# Reshaping a minibinder against a NifU family protein

A proline just past a cluster of cysteines marks this site on a NifU family protein from Fusobacterium necrophorum. Structures and changes in binding were all predicted by computer, and none was measured at the bench.

Target: MEKIQEYISTKIEPSLRDHGGSLEIVSYDKVKQELQLRLLGQCCSCPHSIDTVENFIKKGLQENFPMLRCISVTTGVSNELLEIAKRMLRREE

Starting minibinder: SMSVKEAYELVDELAENIRIVVESGKRSAEETATFALNQLLEVAEKMEENGFSPKDARRILLDAIKLYKETLKANPEALKIFDELVQELLFN

This is the structural model for those sequences.
Amino acid sequence: MEKIQEYISTKIEPSLRDHGGSLEIVSYDKVKQELQLRLLGQCCSCPHSIDTVENFIKKGLQENFPMLRCISVTTGVSNELLEIAKRMLRREE
Amino acid sequence: SMSVKEAYELVDELAENIRIVVESGKRSAEETATFALNQLLEVAEKMEENGFSPKDARRILLDAIKLYKETLKANPEALKIFDELVQELLFN
């Protein structure tokens, strides 16, 4: 878990942050060696690149953690950004 | 810093990104709606970073919501999901 998080923070997230994105671990099943990830924020300006970004993430993790049997990447929504939008939309705020 | 005009230009640019995703047909309705919501959140993020007044920020986001719902009309399932996500922002 800690080594996977360190790899994500040092090798993956800098590239994502240059394009407005970030990556979080949803779950890691040590018995099954299954990793679930959530891609957050805006990854890049081109929507045609979404599959390429997900494959870059999977390839990097598979190469550095070959014990992983399954790596799943889904797109999520940042709670921080949701709260910003809520504050802007609320009449009382 | 960003002007109100530039914020509306961003809103329009991100609507085009949504249209591209809708027209590709490569994503589920849920993924398409999530993508559209993330475009809306980018507008909010940029306005927050640039210190927009509460009145301007709210007006621009409401206009963006309207435009993104219009953009999603070609995918009614995604539009329904997007509308539900937006209702959570407005009322919860």

The 92-residue binder met that proline, target Pro47, with its first helix. Its second helix ran past target Thr75 to Val77 and along the target's final helix, which its third and fourth helices also touched. Each trial was made from the best design so far, called the baseline, and compared with it.

## 1. I20H, E88Y

With I20H and E88Y, the design ranked about the same, and the baseline stayed. Binder Ile20 had rested against target Pro47 and His48, whereas histidine only grazed Pro47. Binder position 88 remained at the interface's fringe.

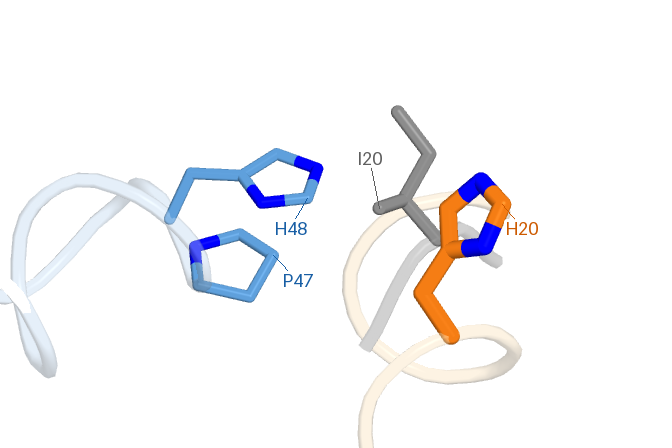
I20H beside target Pro47 and His48, with the old side chain gray, the new one orange and target residues blue. These views use one predicted model apiece and draw its polar contacts as dashes; some don't hold up in repeat predictions, and the text doesn't count them.

## 2. E31Q, T34I, L41V

Together, E31Q, T34I and L41V ranked better and became the baseline. Binder position 31, previously unengaged, now hydrogen-bonded to the backbone and side chain of target Thr75. Binder Ile34 touched target Gly76 instead of Thr75, while Val41 added target Val77 to Leu81 and Leu82. Either the new bonds or the snugger hydrophobic fit may have helped.

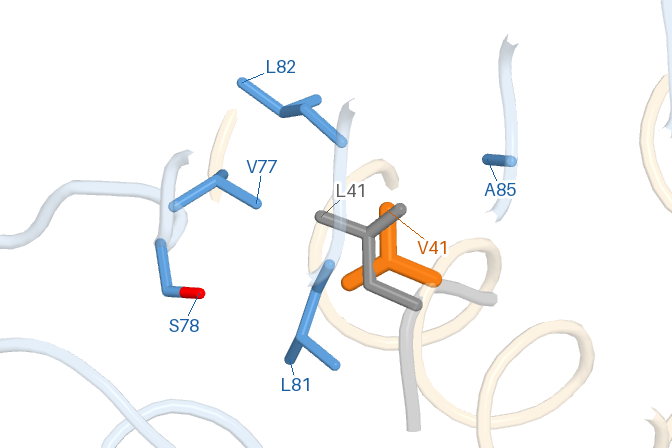
L41V among target Val77, Leu81 and Leu82.

## 3. F35Q, E45L

F35Q and E45L were expected to make a stronger binder and were carried forward. Binder Phe35 had lain against target Ser45 to Pro47; glutamine instead hydrogen-bonded to the backbone of Cys44 and Ser45, which a phenyl ring cannot do. Binder Leu45 kept target Leu81, a natural partner for a nonpolar side chain, and added Gln42.

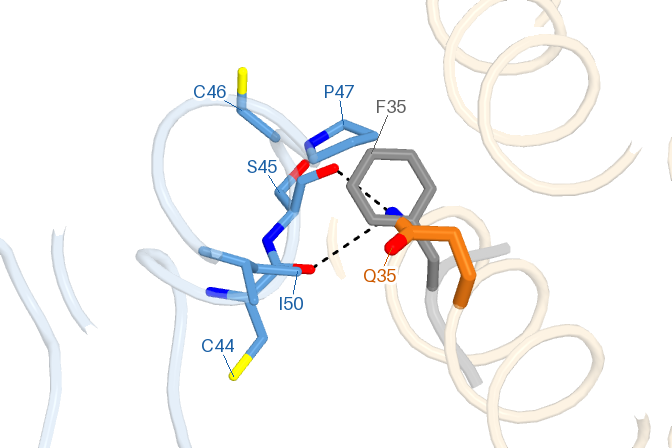
F35Q near target Cys44, Ser45 and Pro47.

## 4. Q35F, V41L

The reversions Q35F and V41L ranked worse and were dropped. Binder Phe35 traded backbone hydrogen bonds for contact with target Ser45 to Pro47 and Ile50. Binder Leu41 touched target Leu82 in place of Val77. The ring's broader contact apparently did not repay these losses.

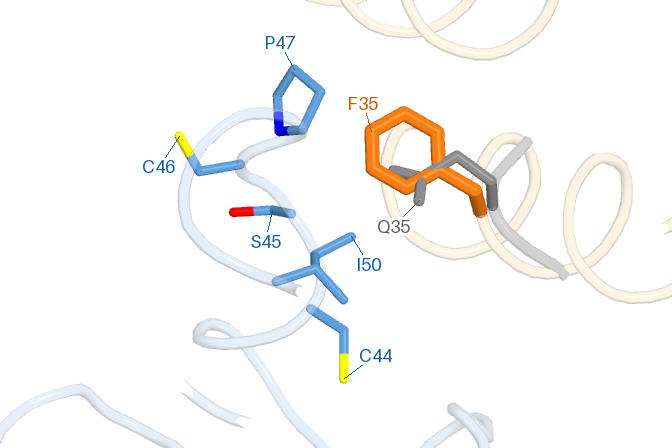
Q35F beside target Cys44 to Pro47 and Ile50.

## 5. R27Q, Q39L, F91Q

The design carrying R27Q, Q39L and F91Q ranked far worse. Removing binder Arg27 erased salt bridges to target Asp51 and Glu54. Binder Leu39 touched target Ser45 but could not hydrogen-bond as glutamine had. These polar losses seem likelier causes than binder position 91, which had only brushed target Arg90.

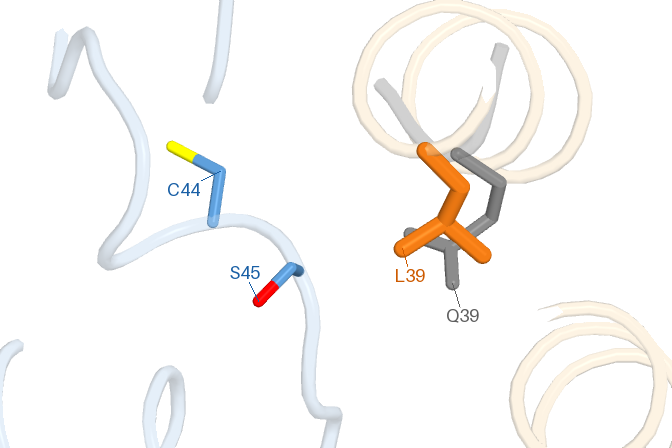
Q39L next to target Cys44 and Ser45.

## 6. A44L, L61V, E88Q

A much weaker binder was expected from A44L, L61V and E88Q. The larger binder Leu44 left target Ile84 for Met88 and Leu89, while the shorter Val61 lost target Met88. Binder position 88 stayed peripheral. Contacts also vanished along the binder's second helix, suggesting that it sat differently.

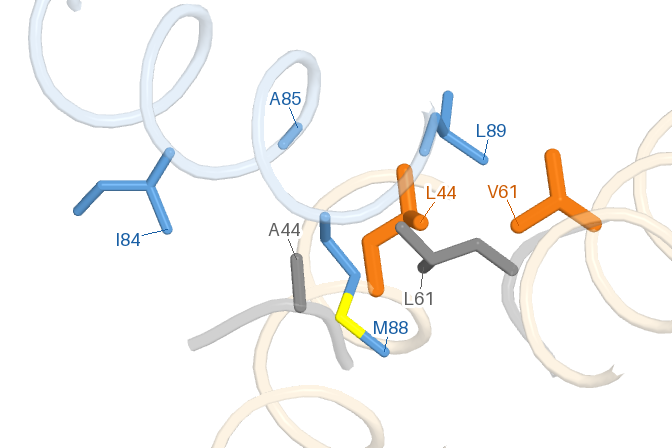
A44L and L61V facing target Ile84, Ala85, Met88 and Leu89.

## 7. E42H, M47Q, L89F

Combining E42H, M47Q and L89F ranked better, giving a new baseline. Binder His42 settled against target Ser45, which glutamate had only skimmed, and Gln47 retained target Met88. Binder Phe89 exchanged target Lys86, Leu89 and a backbone bond to Arg90 for Leu82. Binder Leu90 also reached target Leu82, so covering that hydrophobic residue may have contributed.

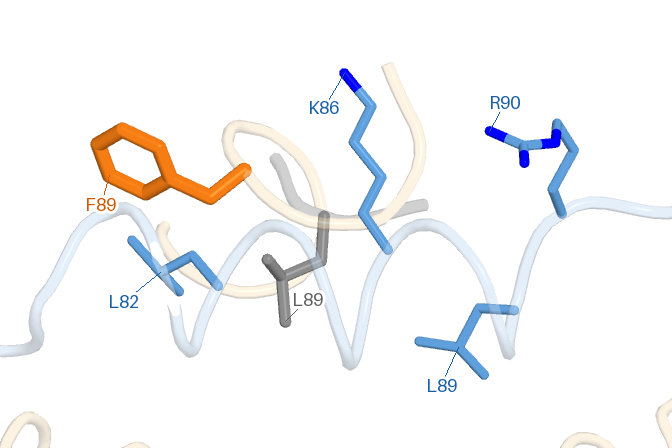
L89F with target Leu82, Lys86, Leu89 and Arg90.

## 8. V41L, H42N, L45E

V41L, H42N and L45E ranked far worse. Binder Leu41 kept the same partners, Asn42 nearly lost target Ser45, and Glu45 gained a hydrogen bond to target Gln42. A charge beside target Leu81 may have been costly, as may the loss of binder Gln35's bond to target Ser45.

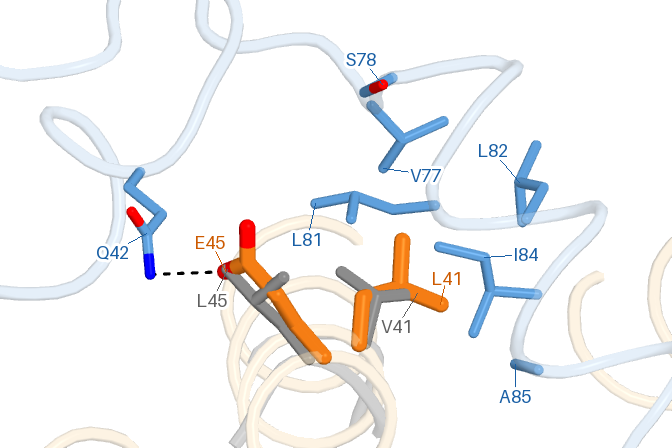
V41L and L45E near target Gln42, Val77, Leu81 and Leu82.

## 9. R27H, A44Y, L61Q

With R27H, A44Y and L61Q, the design was expected to be a far weaker binder. The complex could not be placed reliably, leaving no new contacts to read. In the baseline, binder Arg27 paired with target Asp51, while Ala44 and Leu61 met the target's final helix. Lost charge, added bulk or buried polarity could each have interfered.

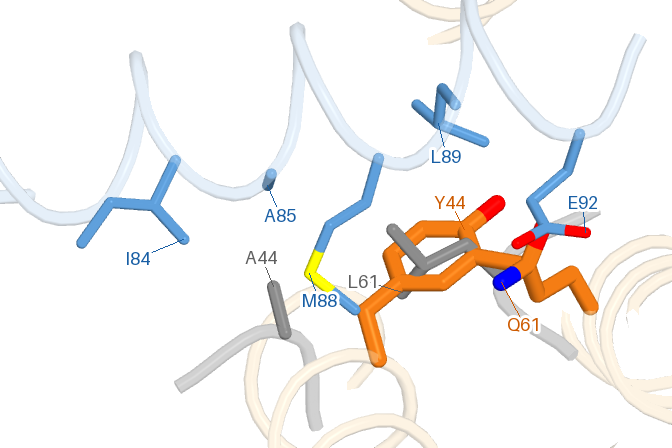
A44Y and L61Q with target Ile84, Ala85, Met88 and Leu89.

## 10. I34Q, L37Y

The pair I34Q and L37Y ranked far worse, and its binding arrangement was uncertain. Binder Ile34 had covered target Thr75 and Gly76, and Leu37 had met target Val77 and Leu82. This patch may have little room for longer, more polar side chains.

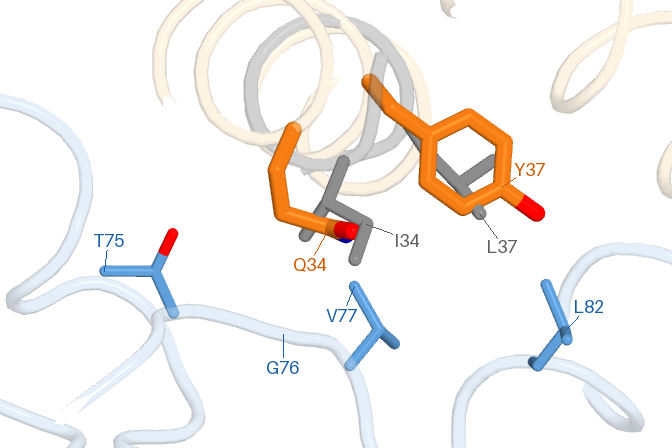
I34Q and L37Y beside target Thr75 to Val77 and Leu82.

## 11. Q39M, L90V

Q39M with L90V was expected to give a much weaker binder. Binder Met39 still touched target Ser45 but lost the backbone hydrogen bond. Binder Val90 held target Ala85 and Leu89 yet no longer reached Leu82 or Lys86, presumably because valine is shorter than leucine.

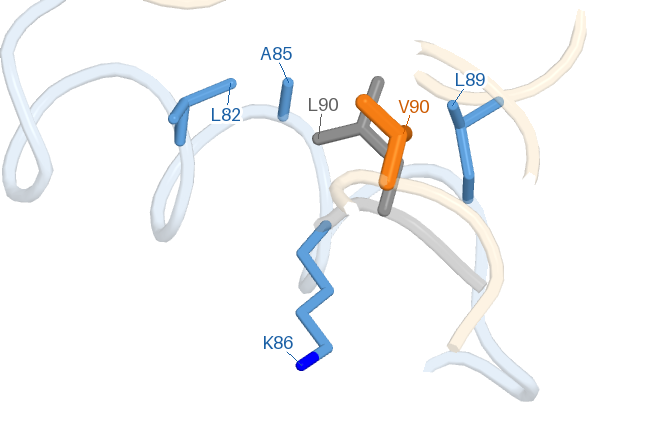
L90V facing target Leu82, Ala85, Lys86 and Leu89.

## 12. E48I, L90Q

After E48I and L90Q, the design ranked worse. Binder Ile48 gained target Met88 but gave up the salt bridge to Arg87. Polar Gln90 kept only a faint touch on target Leu89, shedding the binder leucine's wider contact. Either loss could explain the result.

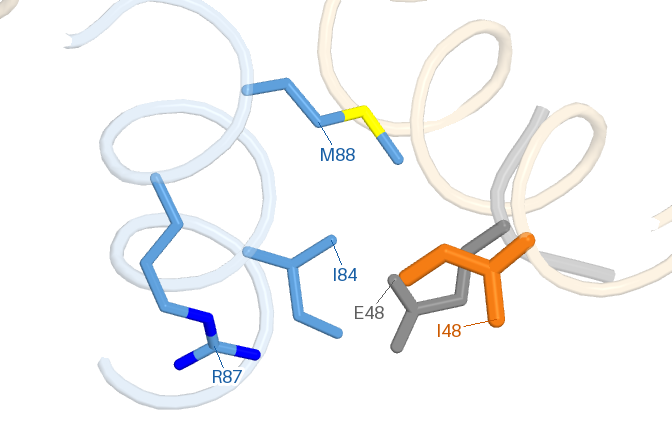
E48I near target Ile84, Arg87 and Met88.

## 13. Q35F, L45K, E48V

A weaker binder was predicted for Q35F, L45K and E48V. Binder Phe35 again forfeited hydrogen bonds to target Cys44 and Ser45, and Val48 exchanged target Ile84 and Arg87 for Met88. Binder Lys45 formed a hydrogen bond to target Gln42, apparently too little to compensate.

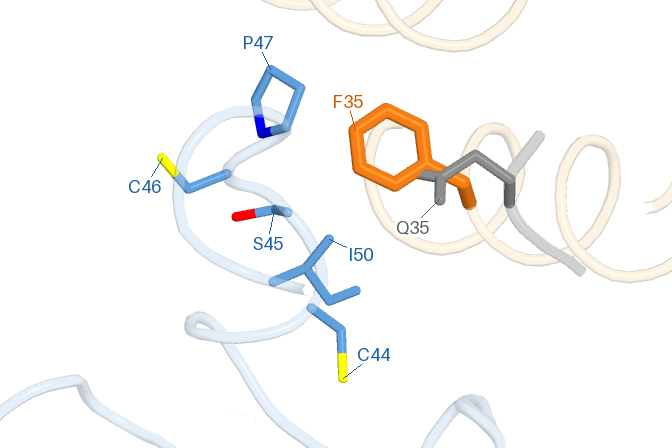
Q35F alongside target Cys44, Ser45 and Pro47.

## 14. I20A, L37F

The changes I20A and L37F ranked far worse. Binder Ala20 fell short of target Pro47, and Phe37 kept target Leu82 but lost Val77. Binder Gln31 also lost its bonds to target Thr75, hinting that the altered sizes disturbed neighbouring contacts.

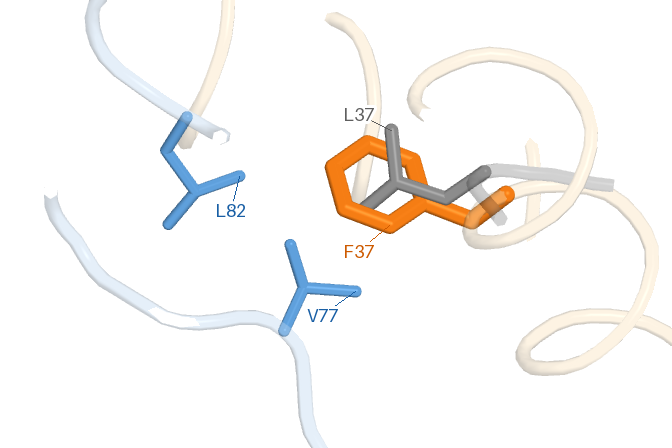
L37F with target Val77 and Leu82.

## 15. N38D, L45F, I65P

N38D, L45F and I65P were expected to yield a far weaker binder. No dependable complex emerged, so explanations are tentative. Binder Asn38 had hydrogen-bonded to the backbone of target Gly76, and aspartate lacks its donor group. Binder Leu45 and Ile65 had touched target Leu81 and Leu89, respectively, and proline may have distorted the binder's third helix.

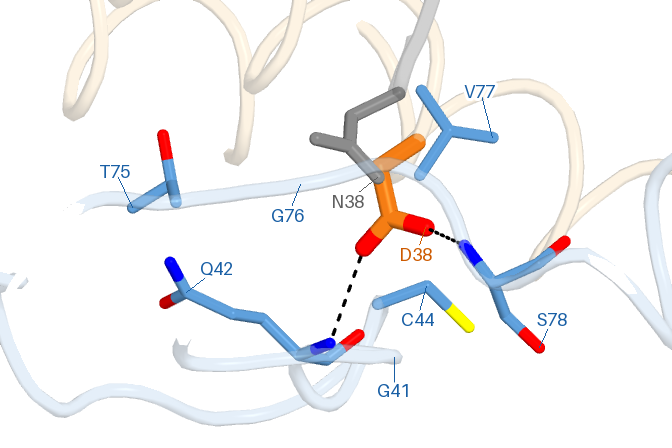
N38D near target Cys44, Gly76 and Val77.

## 16. Q39W, F89L

With Q39W and F89L, the design ranked far worse. Binder Trp39 left target Ser45, bonded to the backbone of Cys43 and reached Pro47 and Ile50. Binder Leu89 spread further along the target's final helix. Yet binder Gln35 lost its bonds to target Cys44 and Ser45, perhaps displaced by the bulky tryptophan.

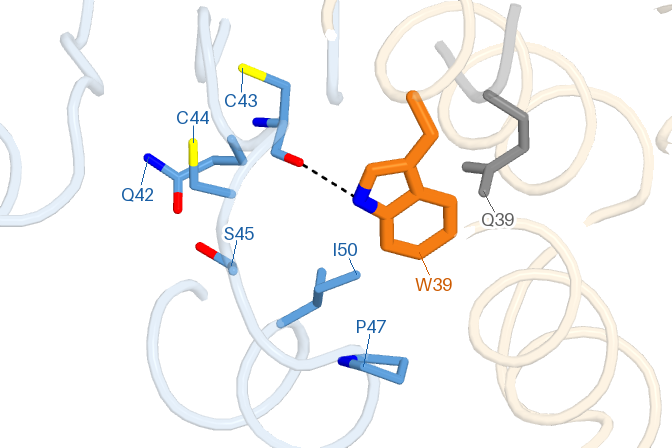
Q39W among target Cys43, Ser45, Pro47 and Ile50.

## What this target wants from a binder

The best design came from trial 7 and ranked far better than the start, with a confidently predicted interface. It carried E31Q, T34I, F35Q, L41V, E42H, E45L, M47Q and L89F.

Final sequence: SMSVKEAYELVDELAENIRIVVESGKRSAEQTAIQALNQLVHVALKQEENGFSPKDARRILLDAIKLYKETLKANPEALKIFDELVQEFLFN

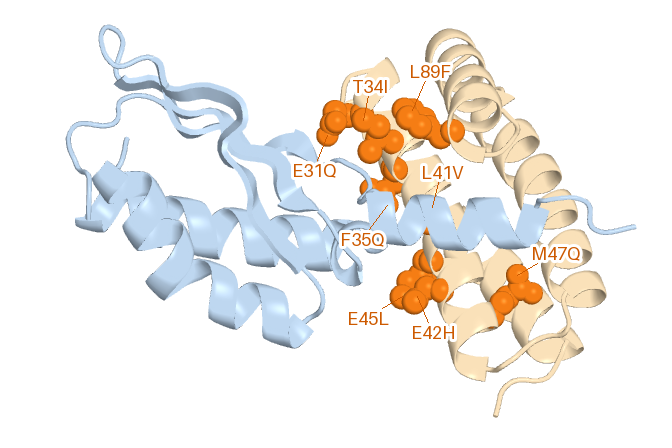
The final complex, with the target pale blue, the binder pale orange and side chains that differ from the start as orange spheres.

Because changes always came in groups, individual preferences are inferred. Against the target's exposed backbone, the predictions favored amides: binder Gln31 at target Thr75, Gln35 and Gln39 around target Cys44 and Ser45, and Asn38 at target Gly76.

From target Val77 through Leu89, they favored well-fitted nonpolar residues: binder Leu37, Val41, a small Ala44, Leu45, Leu61, Phe89 and Leu90. At the edges, they favored keeping binder Arg27 and Glu48 opposite target Asp51 and Arg87.

They disfavored designs that swapped the amides at binder positions 35 and 39 for hydrophobic groups, enlarged positions 37 or 44, or made positions 61 and 90 shorter or polar, even when new contacts appeared.